The target is a Por secretion system C-terminal sorting domain-containing protein from Flavobacterium terrae, and the sequence shown may be just one domain of it. The binding site is a stretch of beta strands and adjoining loops, where hydrophobic side chains lie beside lysines. The binder is a nanobody, numbered sequentially along its chain instead of by an antibody scheme.

Target: MDTVTFSYNTLSTSQNQIAGLKLYPNPVKEVLHIESNNTSEKSIELFNVLGKSVYKGKTINNSVNLSNVNKGVYVVKITEEEKTVTRKIVIN

Starting nanobody: EVKLVESGGGLVQPGGSLRLSCAASGSISGAVLMGWYRQTPGKQRDLVADIWISGKADYGDSVKGRFTISRDNTKNTVYLQMNSLKPEDTAVYYCYGLWLDEGDYWGQGTQVTVSS

Predicted structure:
């Protein structure tokens, strides 16, 4: 299995990342699961590509319901215990 | 693959100013978000400022009013103007960029030291 680690900025992931962070599914229809090695509640904010906030909430059972968010491509900022990371998701 | 290279760091006295630059190896006109994070030893990287493709900029509370982020798509460069620097601004500053088709990228960092 080819690792993509060489072309991936691996050192920055551990220093500015929430350990074990996984977002799925992507694309997502309604419920986005947000898991990490820490079981703490996570704050989630979605932005359209122009930087307008379109959703703000906290995880319940490691998930957020995005059914009221229009289909499209979004930037998500996830905060856990004062650590904030930025990811891309697609809602379809 | 985009490479981000920071420059402009250094030693400065409290109250001084520095301007950081982040040069990208490719076009930043398609980067939906560019930004600066900083990190002190033993802590996670904290957002300093970011700027969206629309031109909308956001700042961390501790730097608001003192720092200004800008992007120059013709030079493929993002700037951080840092004024009224304080010892607590001492950190390694990292450039960050997000391209929807390619993902995100980080620079290697530039040291800023504010000390009398």
């Amino acid at each position: 299995m080819d690792t993509v680690t060489f072309s991936y900025n691996t050192l920055s992931t551990s220093q500015n990342q929430i350990a074990g962070l996984k977002l799925y599914p992507n694309p997502v229809k309604e419920v986005l699961h947000i898991e990490s090695n820490n079981t703490s509640e996570k704050s989630i904010e979605l932005f359209n590509v122009l930087g307008k906030s379109v959703y703000k909430g906290k995880t319940i059972n490691n998930s957020v319901n995005l059914s009221n968010v229009n289909k499209g491509v979004y930037v998500v900022k996830i905060t856990e215990e004062e650590k904030t990371v930025t990811r891309k998701i697609v809602i379809n | 693959e985009v490479k981000l290279v920071e420059s402009g760091g250094g030693l400065v006295q409290p109250g001084g100013s520095l301007r950081l630059s982040c040069a990208a190896s490719g076009s930043i006109s398609g980067a939906v978000l560019m930004g600066w994070y900083r990190q002190t030893p033993g802590k996670q990287r904290d957002l300093v400022a970011d700027i969206w493709i629309s031109g909308k900029a956001d700042y961390g509370d501790s730097v608001k009013g003192r720092f200004t982020i800008s992007r120059d798509n013709t030079k493929n460069t993002v700037y951080l103007q840092m004024n009224s620097l304080k010892p607590e601004d001492t950190a390694v500053y990292y450039c960050y960029g997000l391209w929807l088709d390619e993902g995100d990228y980080w620079g290697q960092g530039t040291q800023v030291t504010v000390s009398s």

All structures and outcomes here come from computation, with none measured in the laboratory.

In the starting model, the nanobody's Trp52, in CDR2, covers a hydrophobic patch formed by the target's Phe47, Val49, Leu50, Gly51 and Val75. Val32 in CDR1 and Leu98 and Leu100 in CDR3 add nonpolar contacts, while Asp50 forms a salt bridge with target Lys77. Each variant is made from, and compared with, the best design so far, called the parent. Mutations always refer to the nanobody.

## Variant 1: Val32Phe and Trp52Phe

Computed binding goes down. In the parent, Val32 and Trp52 both touch target Val49. The variant has no reliable docked structure, so its contacts are unknown, but a ring at position 32 may be too bulky for the space valine fills.

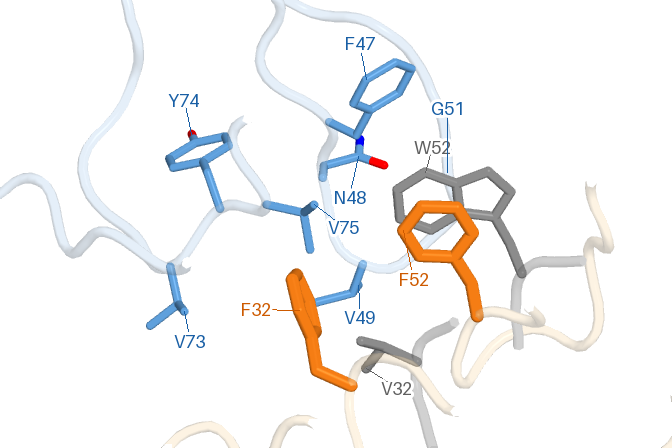
Trp52Phe and Val32Phe near target Phe47, Val49 and Val75, with old side chains gray, new ones orange and target residues blue. Throughout, dashed lines are the polar contacts of just the one model drawn; the discussion ignores those that don't recur across predictions.

## Variant 2: Asp50Gln, Tyr96Leu and Asp104Trp

This variant underperforms badly in silico. Neutral glutamine cannot reproduce Asp50's salt bridge to target Lys77, whereas Tyr96 and Asp104, in CDR3, only graze target Thr86 in the parent. The missing charge is a plausible cause, though no dependable pose emerges to check it.

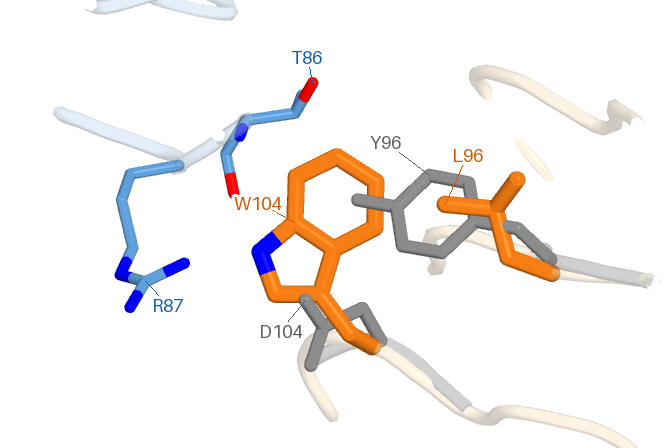
Asp104Trp and Tyr96Leu beside target Thr86 and Arg87, with the variant overlaid on the parent's pose.

## Variant 3: Val32Asp and Leu98Met

Computed binding falls sharply. The parent's Val32 and Leu98 rest against target Val49 and Val75, respectively. The variant cannot be placed with confidence. Methionine stays hydrophobic, so the likelier problem is aspartate, whose charge is costly to bury against a valine.

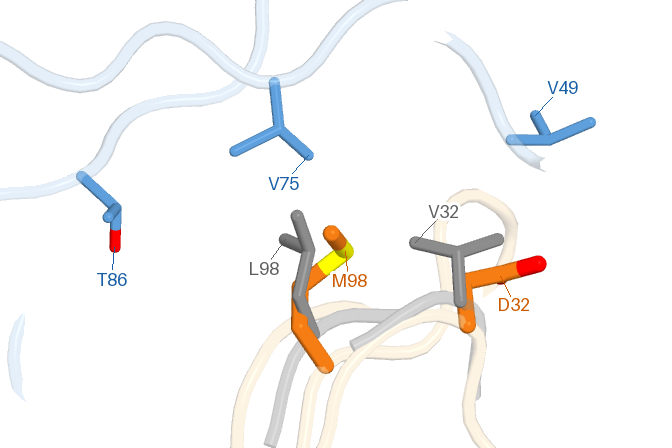
Leu98Met and Val32Asp with target Val49, Val75 and Thr86.

## Variant 4: Val32Pro and Leu98Ile

The parent outperforms this pair in silico. The same contacts with the target's valines are at stake, and docking is again uncertain. Proline restricts the backbone and isoleucine branches closer to it than leucine does, so either could spoil the fit while remaining nonpolar.

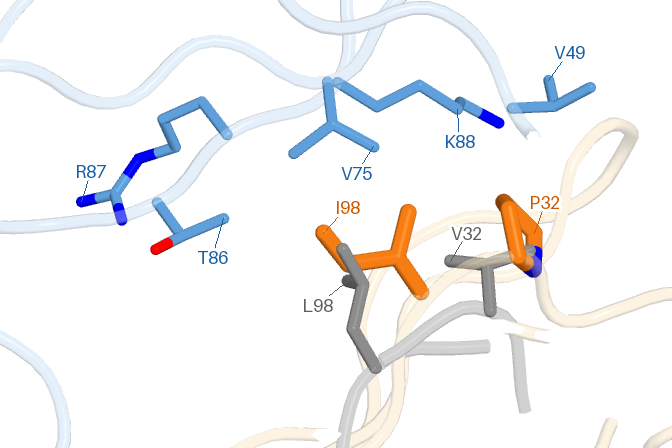
Leu98Ile and Val32Pro with target Val49, Val75 and Lys88.

## Variant 5: Val32Ile and Trp52Phe

Computed binding goes up, and this variant becomes the parent. Ile32 keeps the contact with target Val49, which Phe52 gives up while still covering Phe47, Leu50, Gly51 and Val75. As the nanobody shifts, its Asp58 gains a salt bridge to target Lys77, Lys56 meets Gly51 and Gln44 meets Gln17. Its Leu98 leaves Val75, and Leu100 leaves Val49.

Variant 1 differs from this one only at position 32, so the predictions prefer isoleucine to phenylalanine there, probably because it fits without crowding.

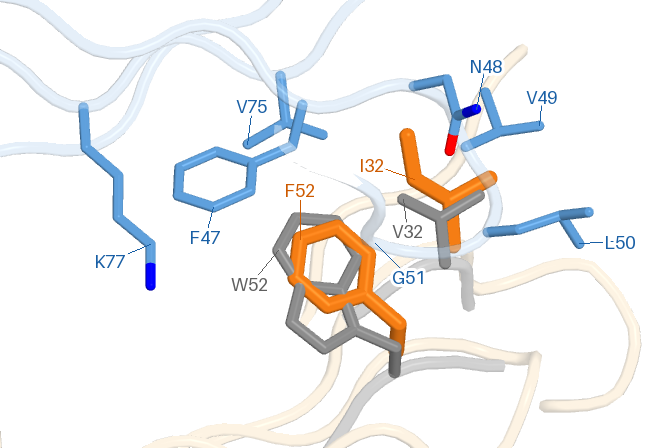
Trp52Phe and Val32Ile with target Phe47, Val49, Leu50, Gly51 and Val75.

## Variant 6: Phe52Leu, Tyr96Lys and Asp101Glu

Here computed binding declines. Leucine replaces the ring on the hydrophobic patch, while Tyr96 and Asp101 only brush target Thr86 and Lys88 in the parent. A new lysine might be unwelcome near the target's Arg87 and Lys88, but without a trustworthy pose the cause stays open.

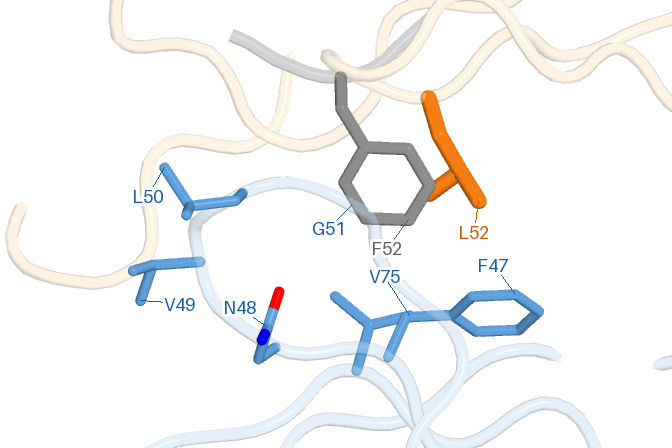
Phe52Leu with target Phe47, Leu50, Gly51 and Val75.

## Variant 7: Ser54Lys and Trp99Asp

The variant underperforms in silico, and the pose moves. In CDR2, Lys54 still lies against target Leu50 but loses serine's hydrogen bond to that residue's backbone. In CDR3, Trp99's backbone hydrogen bond to target Lys88 gives way to a glancing contact from Asp99. Placing an acid near a lysine does not guarantee a salt bridge.

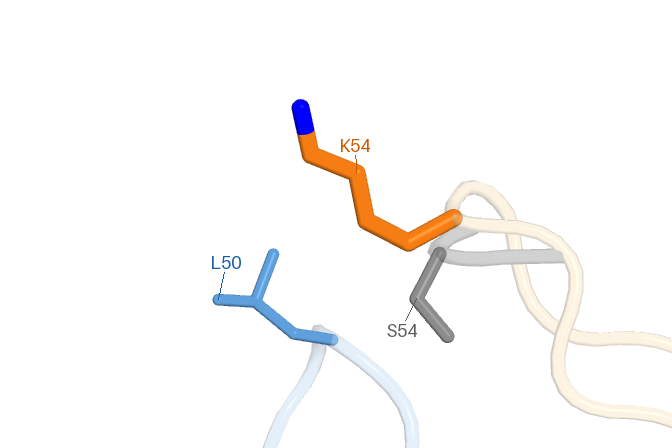
Ser54Lys beside target Leu50, with the parent overlaid on the new pose.

## Variant 8: Ile32Tyr and Leu98Val

A large drop in computed binding follows, with no credible pose. Tyrosine puts another ring where Ile32 meets target Val49, echoing variant 1. Valine may also be too short to reach target Lys88, against which Leu98 now rests.

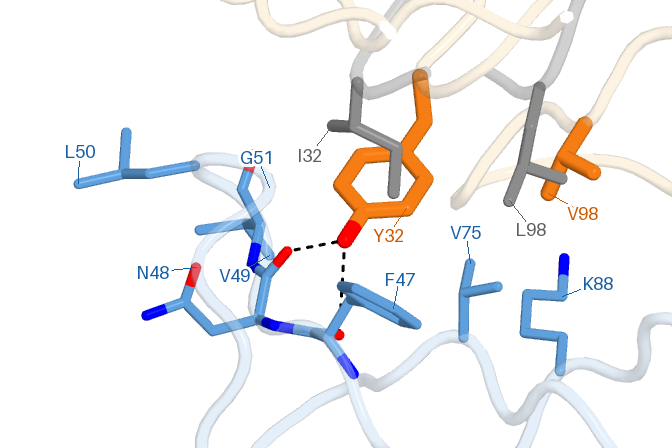
Ile32Tyr and Leu98Val with target Val49, Val75 and Lys88.

## Variant 9: Leu33Ser, Phe52His and Asp58Trp

In silico, this combination falls far behind the parent. Histidine brings polarity to Phe52's hydrophobic patch, and tryptophan removes the charge that pairs Asp58 with target Lys77. Leu33, in CDR1, only skims target Val75 and Thr86 in the parent. No convincing complex is predicted, and the effects cannot be separated.

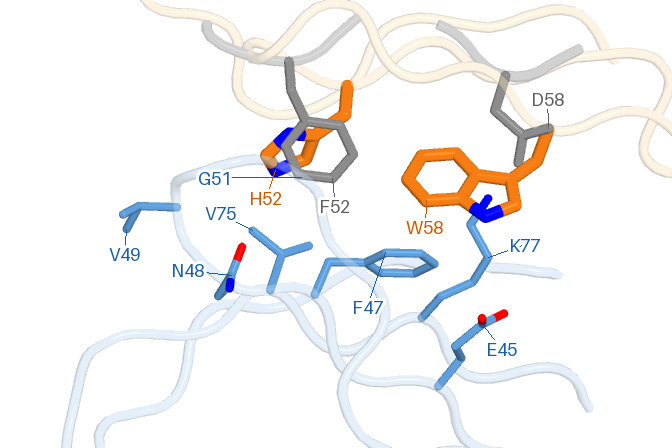
Phe52His and Asp58Trp with target Glu45, Phe47, Val75 and Lys77.

## Variant 10: Phe52Gln and Glu102Val

Computed binding goes down steeply, and the placement is unreliable. The parent's Glu102, in CDR3, hardly reaches target Lys88, so suspicion falls mainly on position 52. Glutamine's amide would find few hydrogen-bond partners against target Phe47 and Val75.

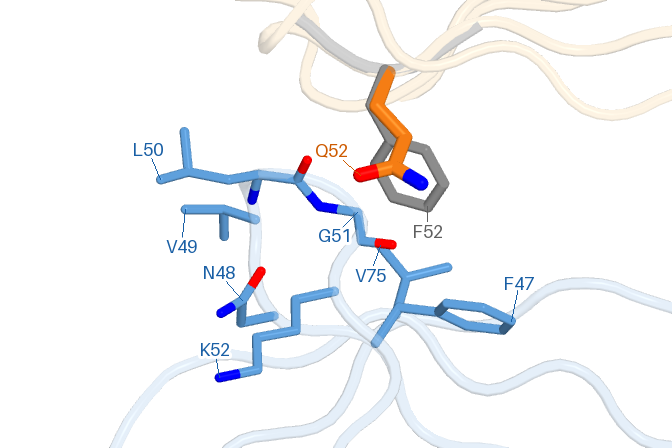
Phe52Gln near target Phe47, Leu50 and Val75, with the variant overlaid on the parent's pose.

## Variant 11: Phe52His and Lys56Ile

This pair also underperforms heavily in silico. Both original side chains, in CDR2, contact target Gly51, and their replacements yield no settled pose. Together with variants 9 and 10, the result suggests that polar residues suit position 52 poorly, although none is tested alone.

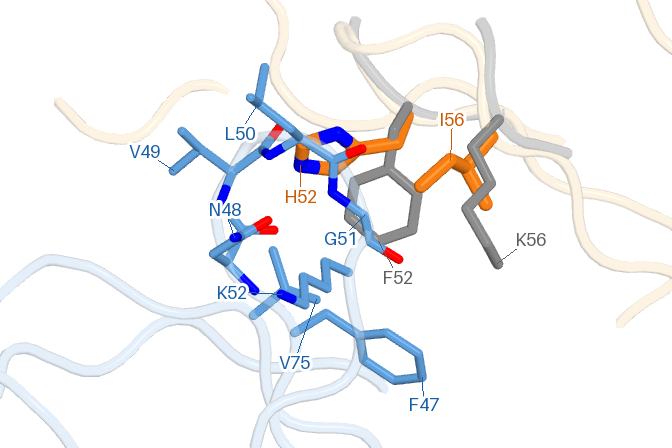
Phe52His and Lys56Ile near target Phe47, Gly51 and Val75, with the variant overlaid on the parent's pose.

## Variant 12: Ile28Thr and Leu98Phe

The variant outperforms the parent in silico and replaces it. Where Leu98 lay against target Lys88, Phe98 spreads across Thr86, Arg87 and Lys88. A flat ring can rest on the nonpolar parts of such residues, which may explain the gain. Position 28, in CDR1, makes no lasting contact before or after, though an indirect effect is possible.

The pose adjusts, and Leu100 settles against target Lys88. The Gln44 contact with target Gln17, the Asp58 salt bridge and the Trp99 backbone hydrogen bond are all lost.

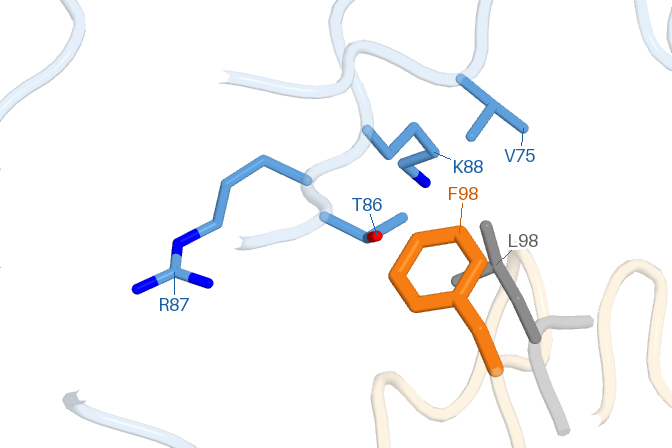
Leu98Phe with target Val75, Thr86, Arg87 and Lys88.

## Variant 13: Lys56Trp, Asp104Asn and Tyr105Ala

Computed binding is much lower, with no well-defined complex. In the parent, Lys56 touches target Gly51, Asp104 grazes target Thr13, and Tyr105 has no stable contact. These sparse contacts do not explain so large a loss.

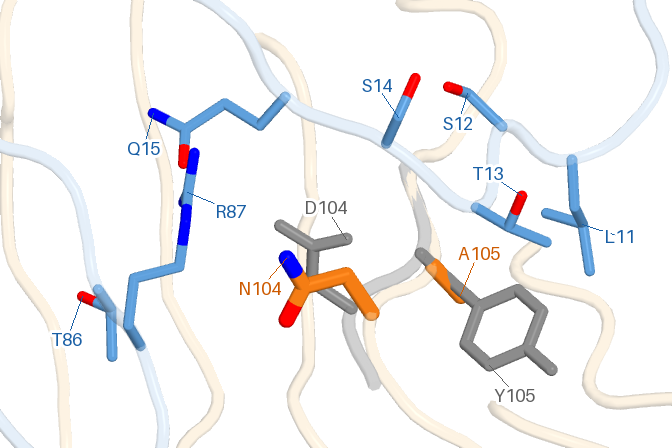
Asp104Asn and Tyr105Ala near target Thr13, Thr86 and Arg87, with the variant overlaid on the parent's pose.

## Variant 14: Phe52Val, Ala57Pro and Asp104Glu

Computed binding rises, making this the new parent. Val52 keeps target Phe47 and Gly51 but releases Leu50 and Val75. Position 57, in CDR2, stays out of steady contact, and Glu104 only brushes target Thr10, Thr86 and Arg87.

The nanobody repositions so that its Leu33 lies against target Lys77. In its framework, Tyr37 hydrogen-bonds to the backbone of target Thr84 and Asp46 pairs with Lys83. Ser54 moves its hydrogen bond from the backbone of target Leu50 to that of Gly51. A smaller residue at 52 may allow this seating, but no single mutation can be credited.

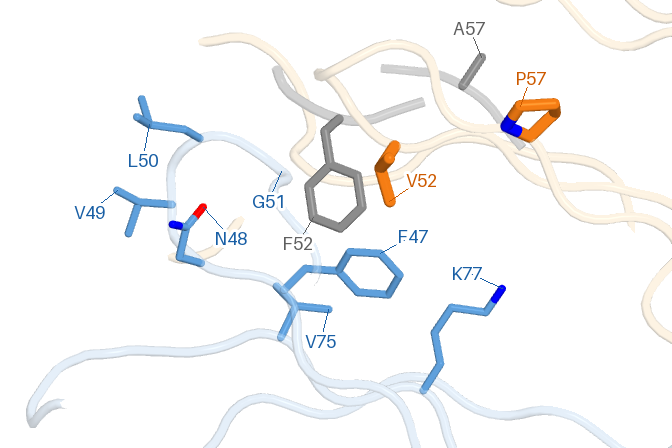
Phe52Val and Ala57Pro with target Phe47, Gly51, Val75 and Lys77.

## Variant 15: Val52Ile, Ser54Arg and Leu100Gln

The variant underperforms by a wide margin in silico and docks without confidence. Leu100 contacts target Val49, Val75 and Lys88 in the parent, a largely nonpolar setting that probably disfavors glutamine. Arginine removes the hydroxyl with which Ser54 can bond to target Gly51, and isoleucine adds bulk beside Phe47.

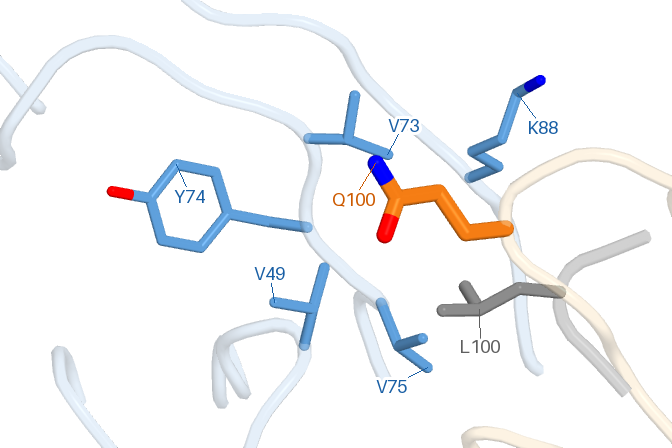
Leu100Gln with target Val49, Val73, Val75 and Lys88.

## Variant 16: Leu33Thr and Tyr96Trp

Computed binding goes down markedly, and the pose changes. The shorter, more polar Thr33 loses leucine's contact with target Lys77. Trp96 rests on target Thr86 just as tyrosine does, so the larger ring appears to offer no compensation.

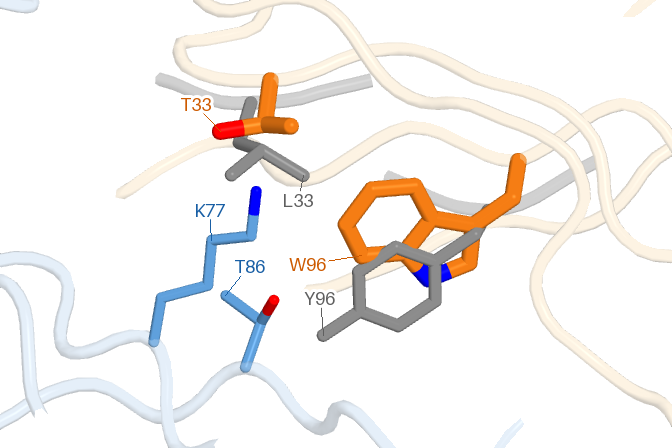
Tyr96Trp and Leu33Thr with target Lys77 and Thr86.

## The resulting design

Variant 14 is the best overall and far outperforms the starting nanobody in silico, with a moderately confident predicted interface. It carries Ile28Thr, Val32Ile, Trp52Val, Ala57Pro, Leu98Phe and Asp104Glu.

Final sequence: EVKLVESGGGLVQPGGSLRLSCAASGSTSGAILMGWYRQTPGKQRDLVADIVISGKPDYGDSVKGRFTISRDNTKNTVYLQMNSLKPEDTAVYYCYGFWLDEGEYWGQGTQVTVSS

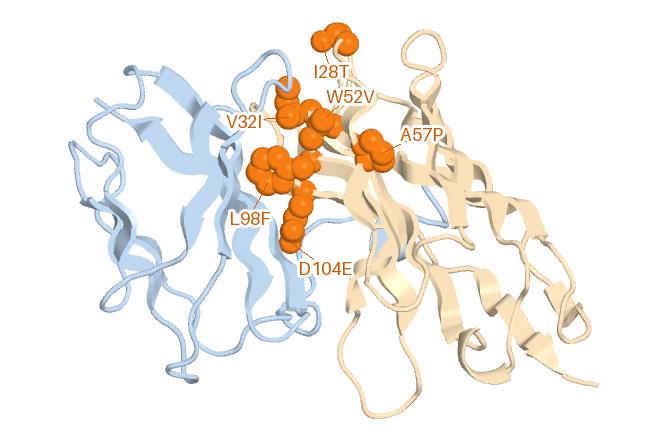
The final complex, with the target pale blue, the nanobody pale orange and side chains that differ from the start as orange spheres.

## What this target wants

The predictions favor hydrophobic cover for the target's Val49 and Val75, supplied by a branched aliphatic residue at nanobody position 32, leucine at 100 and phenylalanine at 98, whose ring extends over target Thr86 to Lys88. Position 52 favors a nonpolar residue against target Phe47 and Gly51. It need not be large, though leucine and isoleucine appear only in losing combinations. Leu33 on target Lys77 and Tyr96 on Thr86 extend the packing.

Around this core, the models favor complementary charges: nanobody Asp50 and Asp58 with target Lys77, Asp46 with Lys83, and Lys56 with Glu45. Ser54, Tyr37 and Gln44 hydrogen-bond to the target's backbone, and Arg45 to its Gln15. Nanobody Asp61 remains near the like-charged target Glu82, a possible repulsion left untested.

The predictions argue against rings, charge or proline at 32, polar residues at 33, 52 or 100, long basic residues at 54, and removing the acid at 50. Because every variant combines mutations, these preferences are inferences from the pattern of results.